A phenylalanine on one helix of the target, a HEAT repeat domain-containing protein from Streptomyces, stood out in a site of leucine, valine and proline side chains edged by charged residues. The binder directed against it was a helical minibinder of 65 residues. All structures and outcomes described here were computed rather than measured.

Target sequence: MMQRIRPDWQAKNLIERVRRILPVDPSSACQRLFNAAVRDLKDKILIVGIGIAGEAAKAANPKLPPIQNAEDVEHYTTSNLIKLAYRIGLLSRAEWRKMTRVYDIRKDLEHEDSEYEAAFEDVVYTFATCIDAVLSKDPITLIEVREVKQIIEASGPITLDTRLLADFEHAPDQRQQEIVQVLVSTALSNSEADVVRENAYLVLQELRELTRNGVRLAVAKVLLDRLGRTALDELTVRVAHAAGLLPYLHKGQRKDFFSKQLDKLNDIGHHWKQHEAHGPALRLFEEFGGLTEIPNEVKPGIIKWMVRCYIGEPGGYGAGINRKVFFSNRAAPVIEELFLNSRSDIHKIVESLQSDRDVQRSCGNEHVNRRFQELLDIVSS

Starting binder: SLTREEARQIRDLRRRVREARRRGRAGAAERKEASSEMLVLVIESEIDPRFERQIYRAMRELRRQ

This is the structural model for those sequences.
Amino acid sequence: MMQRIRPDWQAKNLIERVRRILPVDPSSACQRLFNAAVRDLKDKILIVGIGIAGEAAKAANPKLPPIQNAEDVEHYTTSNLIKLAYRIGLLSRAEWRKMTRVYDIRKDLEHEDSEYEAAFEDVVYTFATCIDAVLSKDPITLIEVREVKQIIEASGPITLDTRLLADFEHAPDQRQQEIVQVLVSTALSNSEADVVRENAYLVLQELRELTRNGVRLAVAKVLLDRLGRTALDELTVRVAHAAGLLPYLHKGQRKDFFSKQLDKLNDIGHHWKQHEAHGPALRLFEEFGGLTEIPNEVKPGIIKWMVRCYIGEPGGYGAGINRKVFFSNRAAPVIEELFLNSRSDIHKIVESLQSDRDVQRSCGNEHVNRRFQELLDIVSS
Amino acid sequence: SLTREEARQIRDLRRRVREARRRGRAGAAERKEASSEMLVLVIESEIDPRFERQIYRAMRELRRQ
Repeated sequence: MMQRIRPDWQAKNLIERVRRILPVDPSSACQRLFNAAVRDLKDKILIVGIGIAGEAAKAANPKLPPIQNAEDVEHYTTSNLIKLAYRIGLLSRAEWRKMTRVYDIRKDLEHEDSEYEAAFEDVVYTFATCIDAVLSKDPITLIEVREVKQIIEASGPITLDTRLLADFEHAPDQRQQEIVQVLVSTALSNSEADVVRENAYLVLQELRELTRNGVRLAVAKVLLDRLGRTALDELTVRVAHAAGLLPYLHKGQRKDFFSKQLDKLNDIGHHWKQHEAHGPALRLFEEFGGLTEIPNEVKPGIIKWMVRCYIGEPGGYGAGINRKVFFSNRAAPVIEELFLNSRSDIHKIVESLQSDRDVQRSCGNEHVNRRFQELLDIVSS
Repeated sequence: SLTREEARQIRDLRRRVREARRRGRAGAAERKEASSEMLVLVIESEIDPRFERQIYRAMRELRRQ
């Protein structure tokens, strides 16, 4: 296992001394290896940066000693240092527990009553833990919340740089969660400027596919605690979808929200003469997660409305032009895109509309029926 | 399965453990040496999990006096 220690540590006299001591005095070898791991954690915290270390110390419960400079880190107690490394995200929860146990084992190794077998297994555990949790791992750079705030406070629309996206993707869960929570809070803020809120929303969209499911669940729990039992509004659903949180919201709240969206569509009406209102109203569904996110209790009603809007009405003559069908030209391309993107989820519902009384009546016209077959082809592709 | 070298090392360790146990107090130095060698094999090398399990079995046998 010692071969897994990083090359830069392998070259140090301390690791070579640990090898020489191990067969003669295993307890002293453990103490020296643990001290090397503690030294490496201090060095990694300095590379991460005093800003992040200070944020993590303040965020701990109970709070850790304040960190304003490198000297503050140097004077940290071993117990507090291990906890700080966990709060920063340099240690996983499992690694934090293991490192804490190794710290406790040091005391037991000093109490030598005939526990030879415990000493062997404790030495192996100490070495495996210090190596795998600390000495085998490279230093990492983490994204500060301040850096993300500077990006979203920019005066113009910005694209996230590919290096920042990679840093976020590889960031520990604690860092992903803190960044996503700040962005969600900013996008929902009633005290931030409109451009800052919109930039936060756009950054959430770019980070969504890089945000791990465990982080999405943790952020969704925080959002649910904030919302309580209040009705969902369009802003909250839009932001929740952008962050990948929407599936984790309460089913009843989601159902009520999408039922109100269907009421809005019915108030507009699906007739082609209402085409100016159709484009804006239907594009909002893209921001709400398309047709896939609609609860099953509401989904058939919304899909039926969209089908009726798309297939239109029998044509006729007017102004010297004979038309085969009148349909909403503002709705049609949006409905095609929504149906294509959710085709695997809705295809059975669209097929079942062949037996719907209203759809059947409209499809009595050959050209209206051809438009319905176009939608069937889209959801079957 | 163990390599030929690993199989030889285990046979040698087990023979030494049995001899050290048989000698009782007179075997104390041999038991310490065998224990240190088993510890070094586990810690200083990347070893096959099957070889590691055999070392742990030998270590348990050493402790059962």

That phenylalanine, F120, initially touched binder L39 on the second helix and Y56 and M59 on the third. Binder I43 lay against target L22, V123, V124 and F127, and its backbone hydrogen-bonded to target M1 and M2. The starting design served as the current lead when the trials began.

When R to P at position 25, S to E at position 45 and F to T at position 51 were introduced, the predicted complex was weaker. The variant could not be placed reliably on the target. Only loop residue S45 had held a steady contact, a backbone hydrogen bond to target M1. Proline may have disturbed the second helix, but the three effects could not be separated.

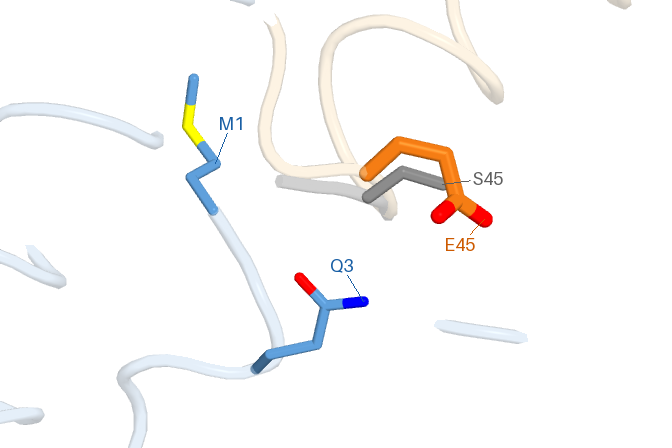
S to E at position 45 beside target M1 and Q3, with the old side chain gray, the new one orange and target residues blue. These views use one predicted model apiece and draw its polar contacts as dashes; the discussion ignores those that don't recur across predictions.

The next trial concerned S to D at position 35 and I to L at position 43: predicted binding worsened. No dependable binding arrangement emerged. On the second helix, S35 had touched target Y116, while I43 had nestled among hydrophobic residues. Either the added charge or leucine's different branching could have been responsible.

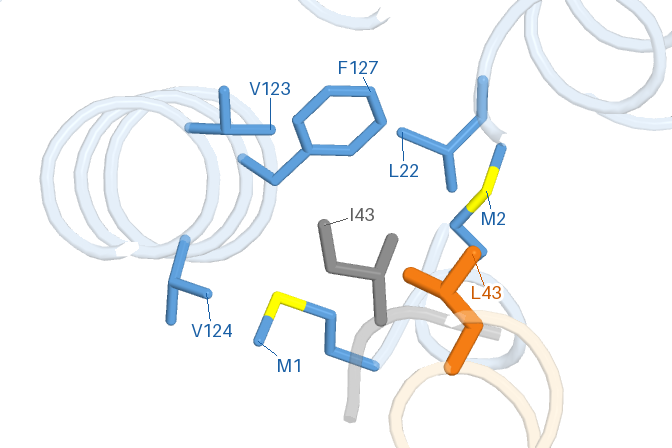
I to L at position 43, laid onto the earlier pose, among target M1, M2, L22, V123, V124 and F127.

Upon editing S to R at position 36 and E to I at position 52, the modelled complex formed more readily. S36 had hydrogen-bonded to the backbone of target P23, whereas the longer arginine reached the backbone of V24 and rested against P26. I52, on the third helix, only grazed target V124. Binder V40 also gained contact with target L22, and binder E44 touched M2 and formed a salt bridge with R19. Both edits entered the current lead, with their shares of the gain unresolved.

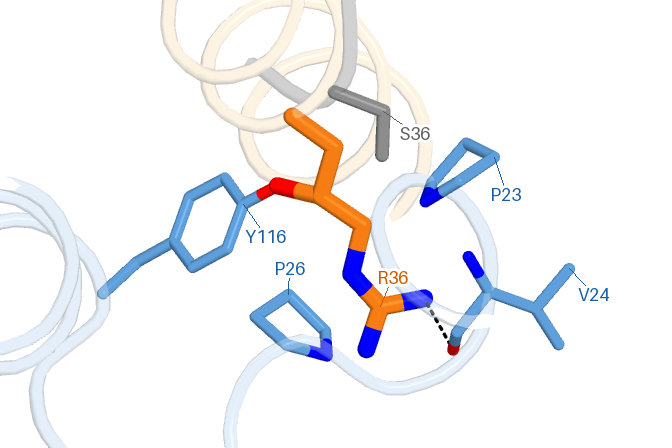
S to R at position 36, with target P23, V24, P26 and Y116.

Taken alone, L to W at position 39 gave a variant predicted to bind far less tightly than the current lead. Leucine had fitted between target L22, P26, F120 and V123. The much larger indole ring probably could not be accommodated there, and the variant had no trustworthy pose.

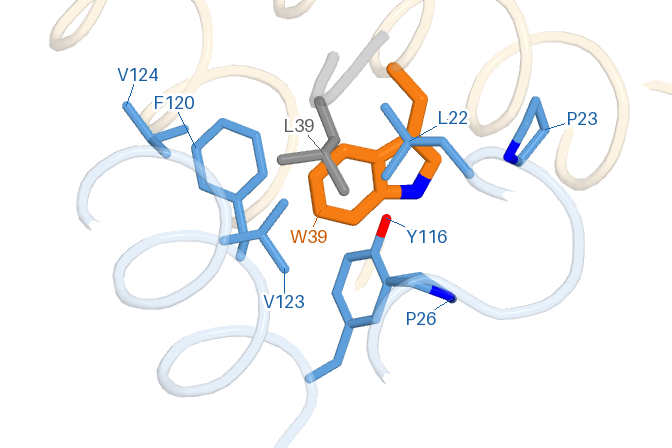
L to W at position 39, surrounded by target L22, P26, F120 and V123.

Introduced into this binder, M to N at position 59, R to M at position 63 and Q to N at position 65 had little effect on predicted binding. N59 still touched target F120, and the terminal residue made no steady contact in either form. M63 gave up the arginine's salt bridge to target E117, suggesting that this pairing was dispensable here. The edits were not retained.

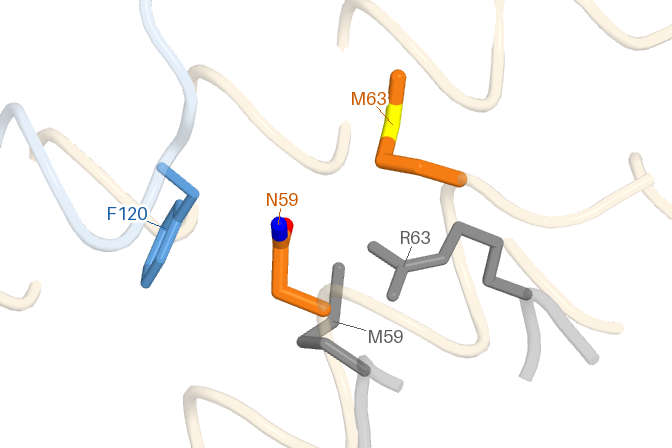
R to M at position 63 and M to N at position 59 near target F120, with the old binder laid onto the new pose.

With R to I at position 36 and R to K at position 60, predicted affinity sank far below that of the current lead. The variant's placement became uncertain. Isoleucine could not supply the side-chain hydrogen bonding that R36 offered the backbone of target V24. Lysine kept the charge with which R60, on the third helix, had paired with target E121, though with different geometry.

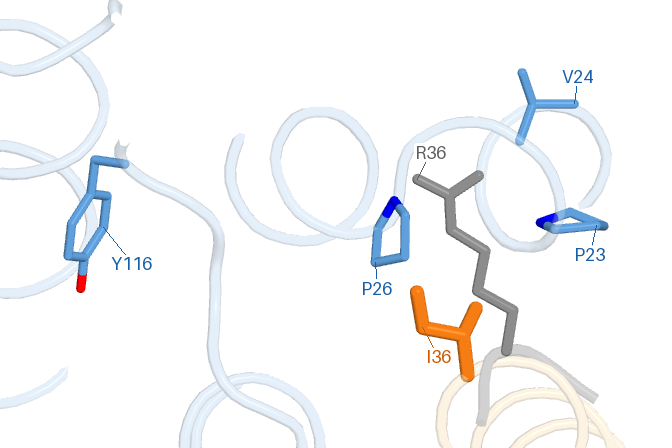
R to I at position 36, beside target P23, V24, P26 and Y116.

When E to L at position 33, R to K at position 36 and E to R at position 44 were introduced, the computed complex was much weaker. Again no reliable pose was found. E33 had made no steady contact, but reversing the charge at 44 replaced the partner of target R19 with a residue likely to repel it. Lysine at 36 also lacked arginine's broad hydrogen-bonding group, although neither effect was isolated.

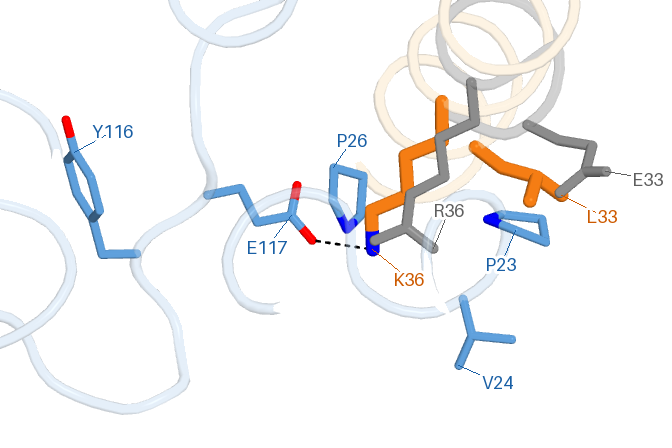
R to K at position 36 and E to L at position 33, with target P23, V24, P26, Y116 and E117.

The following trial concerned Y to F at position 56: predicted binding improved. Both rings lay against target F120, E121 and V124, so the contacts alone did not explain the gain. The hydroxyl may have been costly to bury on this largely nonpolar patch. F56 passed into the current lead.

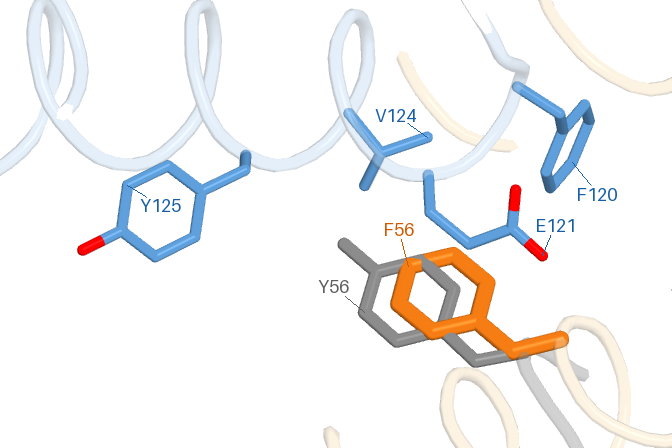
Y to F at position 56, facing target F120, E121, V124 and Y125.

Upon editing D to S at position 12, I to L at position 47 and F to T at position 51, the complex was predicted to form more readily. These positions, in the first helix, a loop and the third helix respectively, made no steady target contact before or after. Binder R36 gained a hydrogen bond to the backbone of target P23, but the benefit had no clear explanation. All three edits were carried forward.

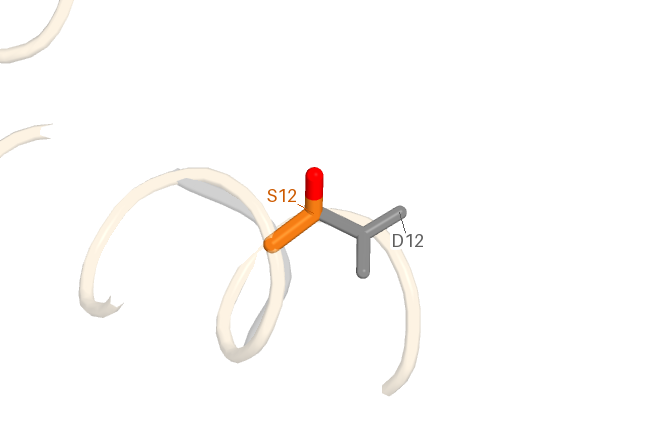
D to S at position 12, with no target residue close enough to be drawn.

On its own, F to I at position 56 gave a variant expected to bind more tightly than the current lead. Isoleucine kept the contacts with target F120, E121 and V124, and its smaller, branched side chain may have let the helices settle better. Binder K32 gained a salt bridge to target E117 and binder I43 touched M1, while R36 lost its bond to P23 and E46 its packing against R4. I56 was adopted.

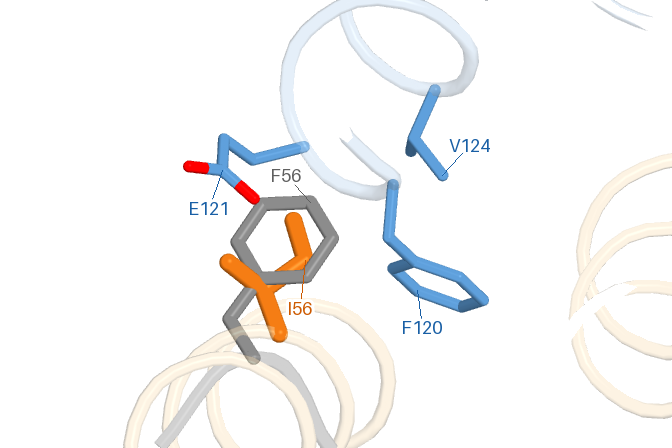
F to I at position 56, against target F120, E121 and V124.

Introduced into this binder, R to E at position 11 left predicted binding essentially unchanged. This first-helix position had no steady target contact with either charge, which probably explained the tolerance. Binder R36 newly touched target V24, but the current lead stayed as it was.

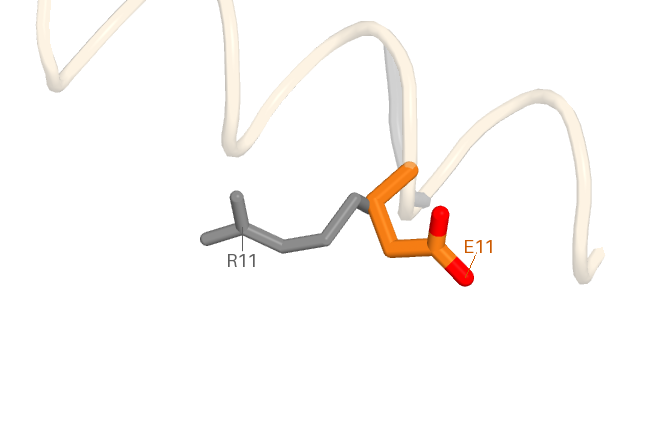
R to E at position 11, too far from the target for any of its residues to appear.

With M to N at position 59, predicted affinity fell below that of the current lead. Asparagine still touched target F120, but the salt bridge from binder K32 to E117 and the contact of binder I56 with V124 disappeared. A short polar amide plausibly covered the ring less well than methionine. Since the same edit had been tolerated earlier alongside two others, its cost apparently depended on the surrounding sequence.

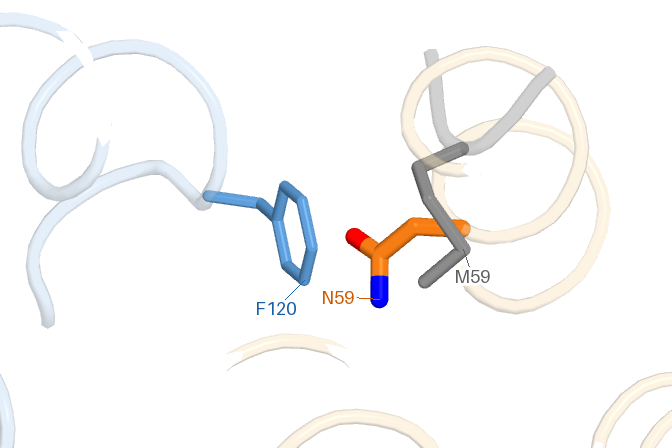
M to N at position 59, next to target F120.

When M to L at position 38 was introduced, the modelled complex was about as tight as before. Both hydrophobic side chains reached target F120 from the second helix and seemed interchangeable. Binder E46 gained a hydrogen bond to the backbone of target M1, but M38 was kept.

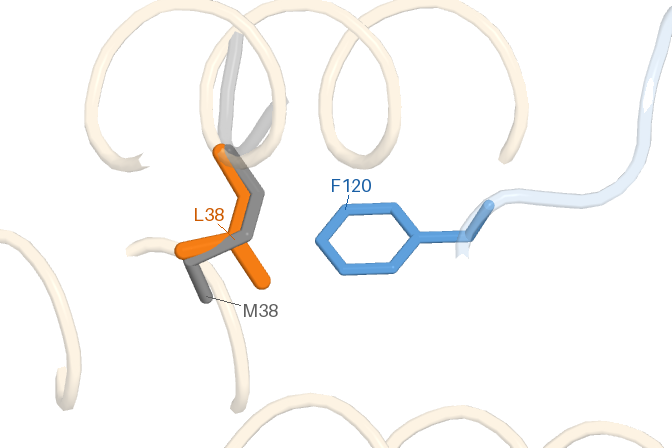
M to L at position 38, alongside target F120.

Another trial concerned I to V at position 56: predicted binding held. Valine preserved the contacts with target F120, E121 and V124, although binder E44 no longer touched M2. A compact, branched side chain evidently sufficed, and I56 remained in place.

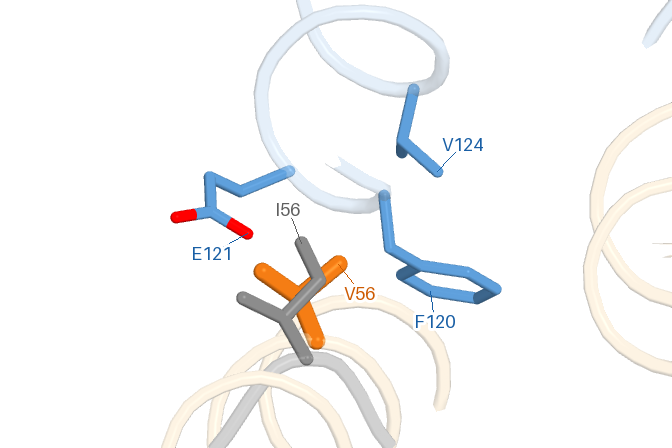
I to V at position 56, with target F120, E121 and V124.

Upon editing I to F at position 56 and M to N at position 59, the computed complex formed far less readily. Both residues kept their target partners, and binder R36 and E46 regained contacts with P23 and R4, so the contacts did not account for the decline. Each residue had, however, fared worse than its counterpart when compared singly, and their costs probably combined around target F120. Neither edit was kept.

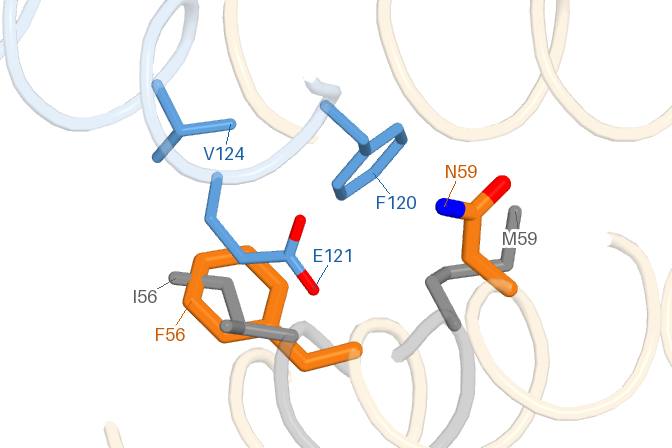
I to F at position 56 and M to N at position 59, near target F120, E121 and V124.

The best design overall carried S12, R36, L47, T51, I52 and I56. It was predicted to bind far better than the starting design, with a confidently modelled interface.

Final binder: SLTREEARQIRSLRRRVREARRRGRAGAAERKEASREMLVLVIESELDPRTIRQIIRAMRELRRQ

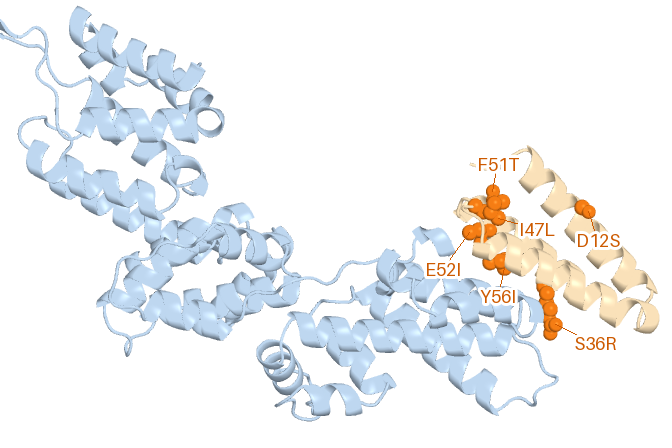
The whole final complex, with the target pale blue, the binder pale orange and side chains that differ from the start as orange spheres.

The predictions favored hydrophobic side chains of moderate size around target F120: leucine at binder position 39, methionine or leucine at 38, methionine at 59, and isoleucine or valine at 56. Binder V40, V42 and I43 extended this surface across target L22, P23, V124 and F127, while the backbone at 43 and 45 held the start of the target chain. At the rim, the favored design used arginine at 36 to reach the backbone of target V24, basic residues at 32, 36, 60 and 63 opposite E117 and E121, and glutamates at 44 and 46 opposite R19 and R4. The predictions argued against tryptophan at 39, aromatic rings at 56 and, in the later designs, asparagine at 59. Replacing R36 or I43, or reversing the charge at 44, also appeared risky, although those edits were only tested alongside others.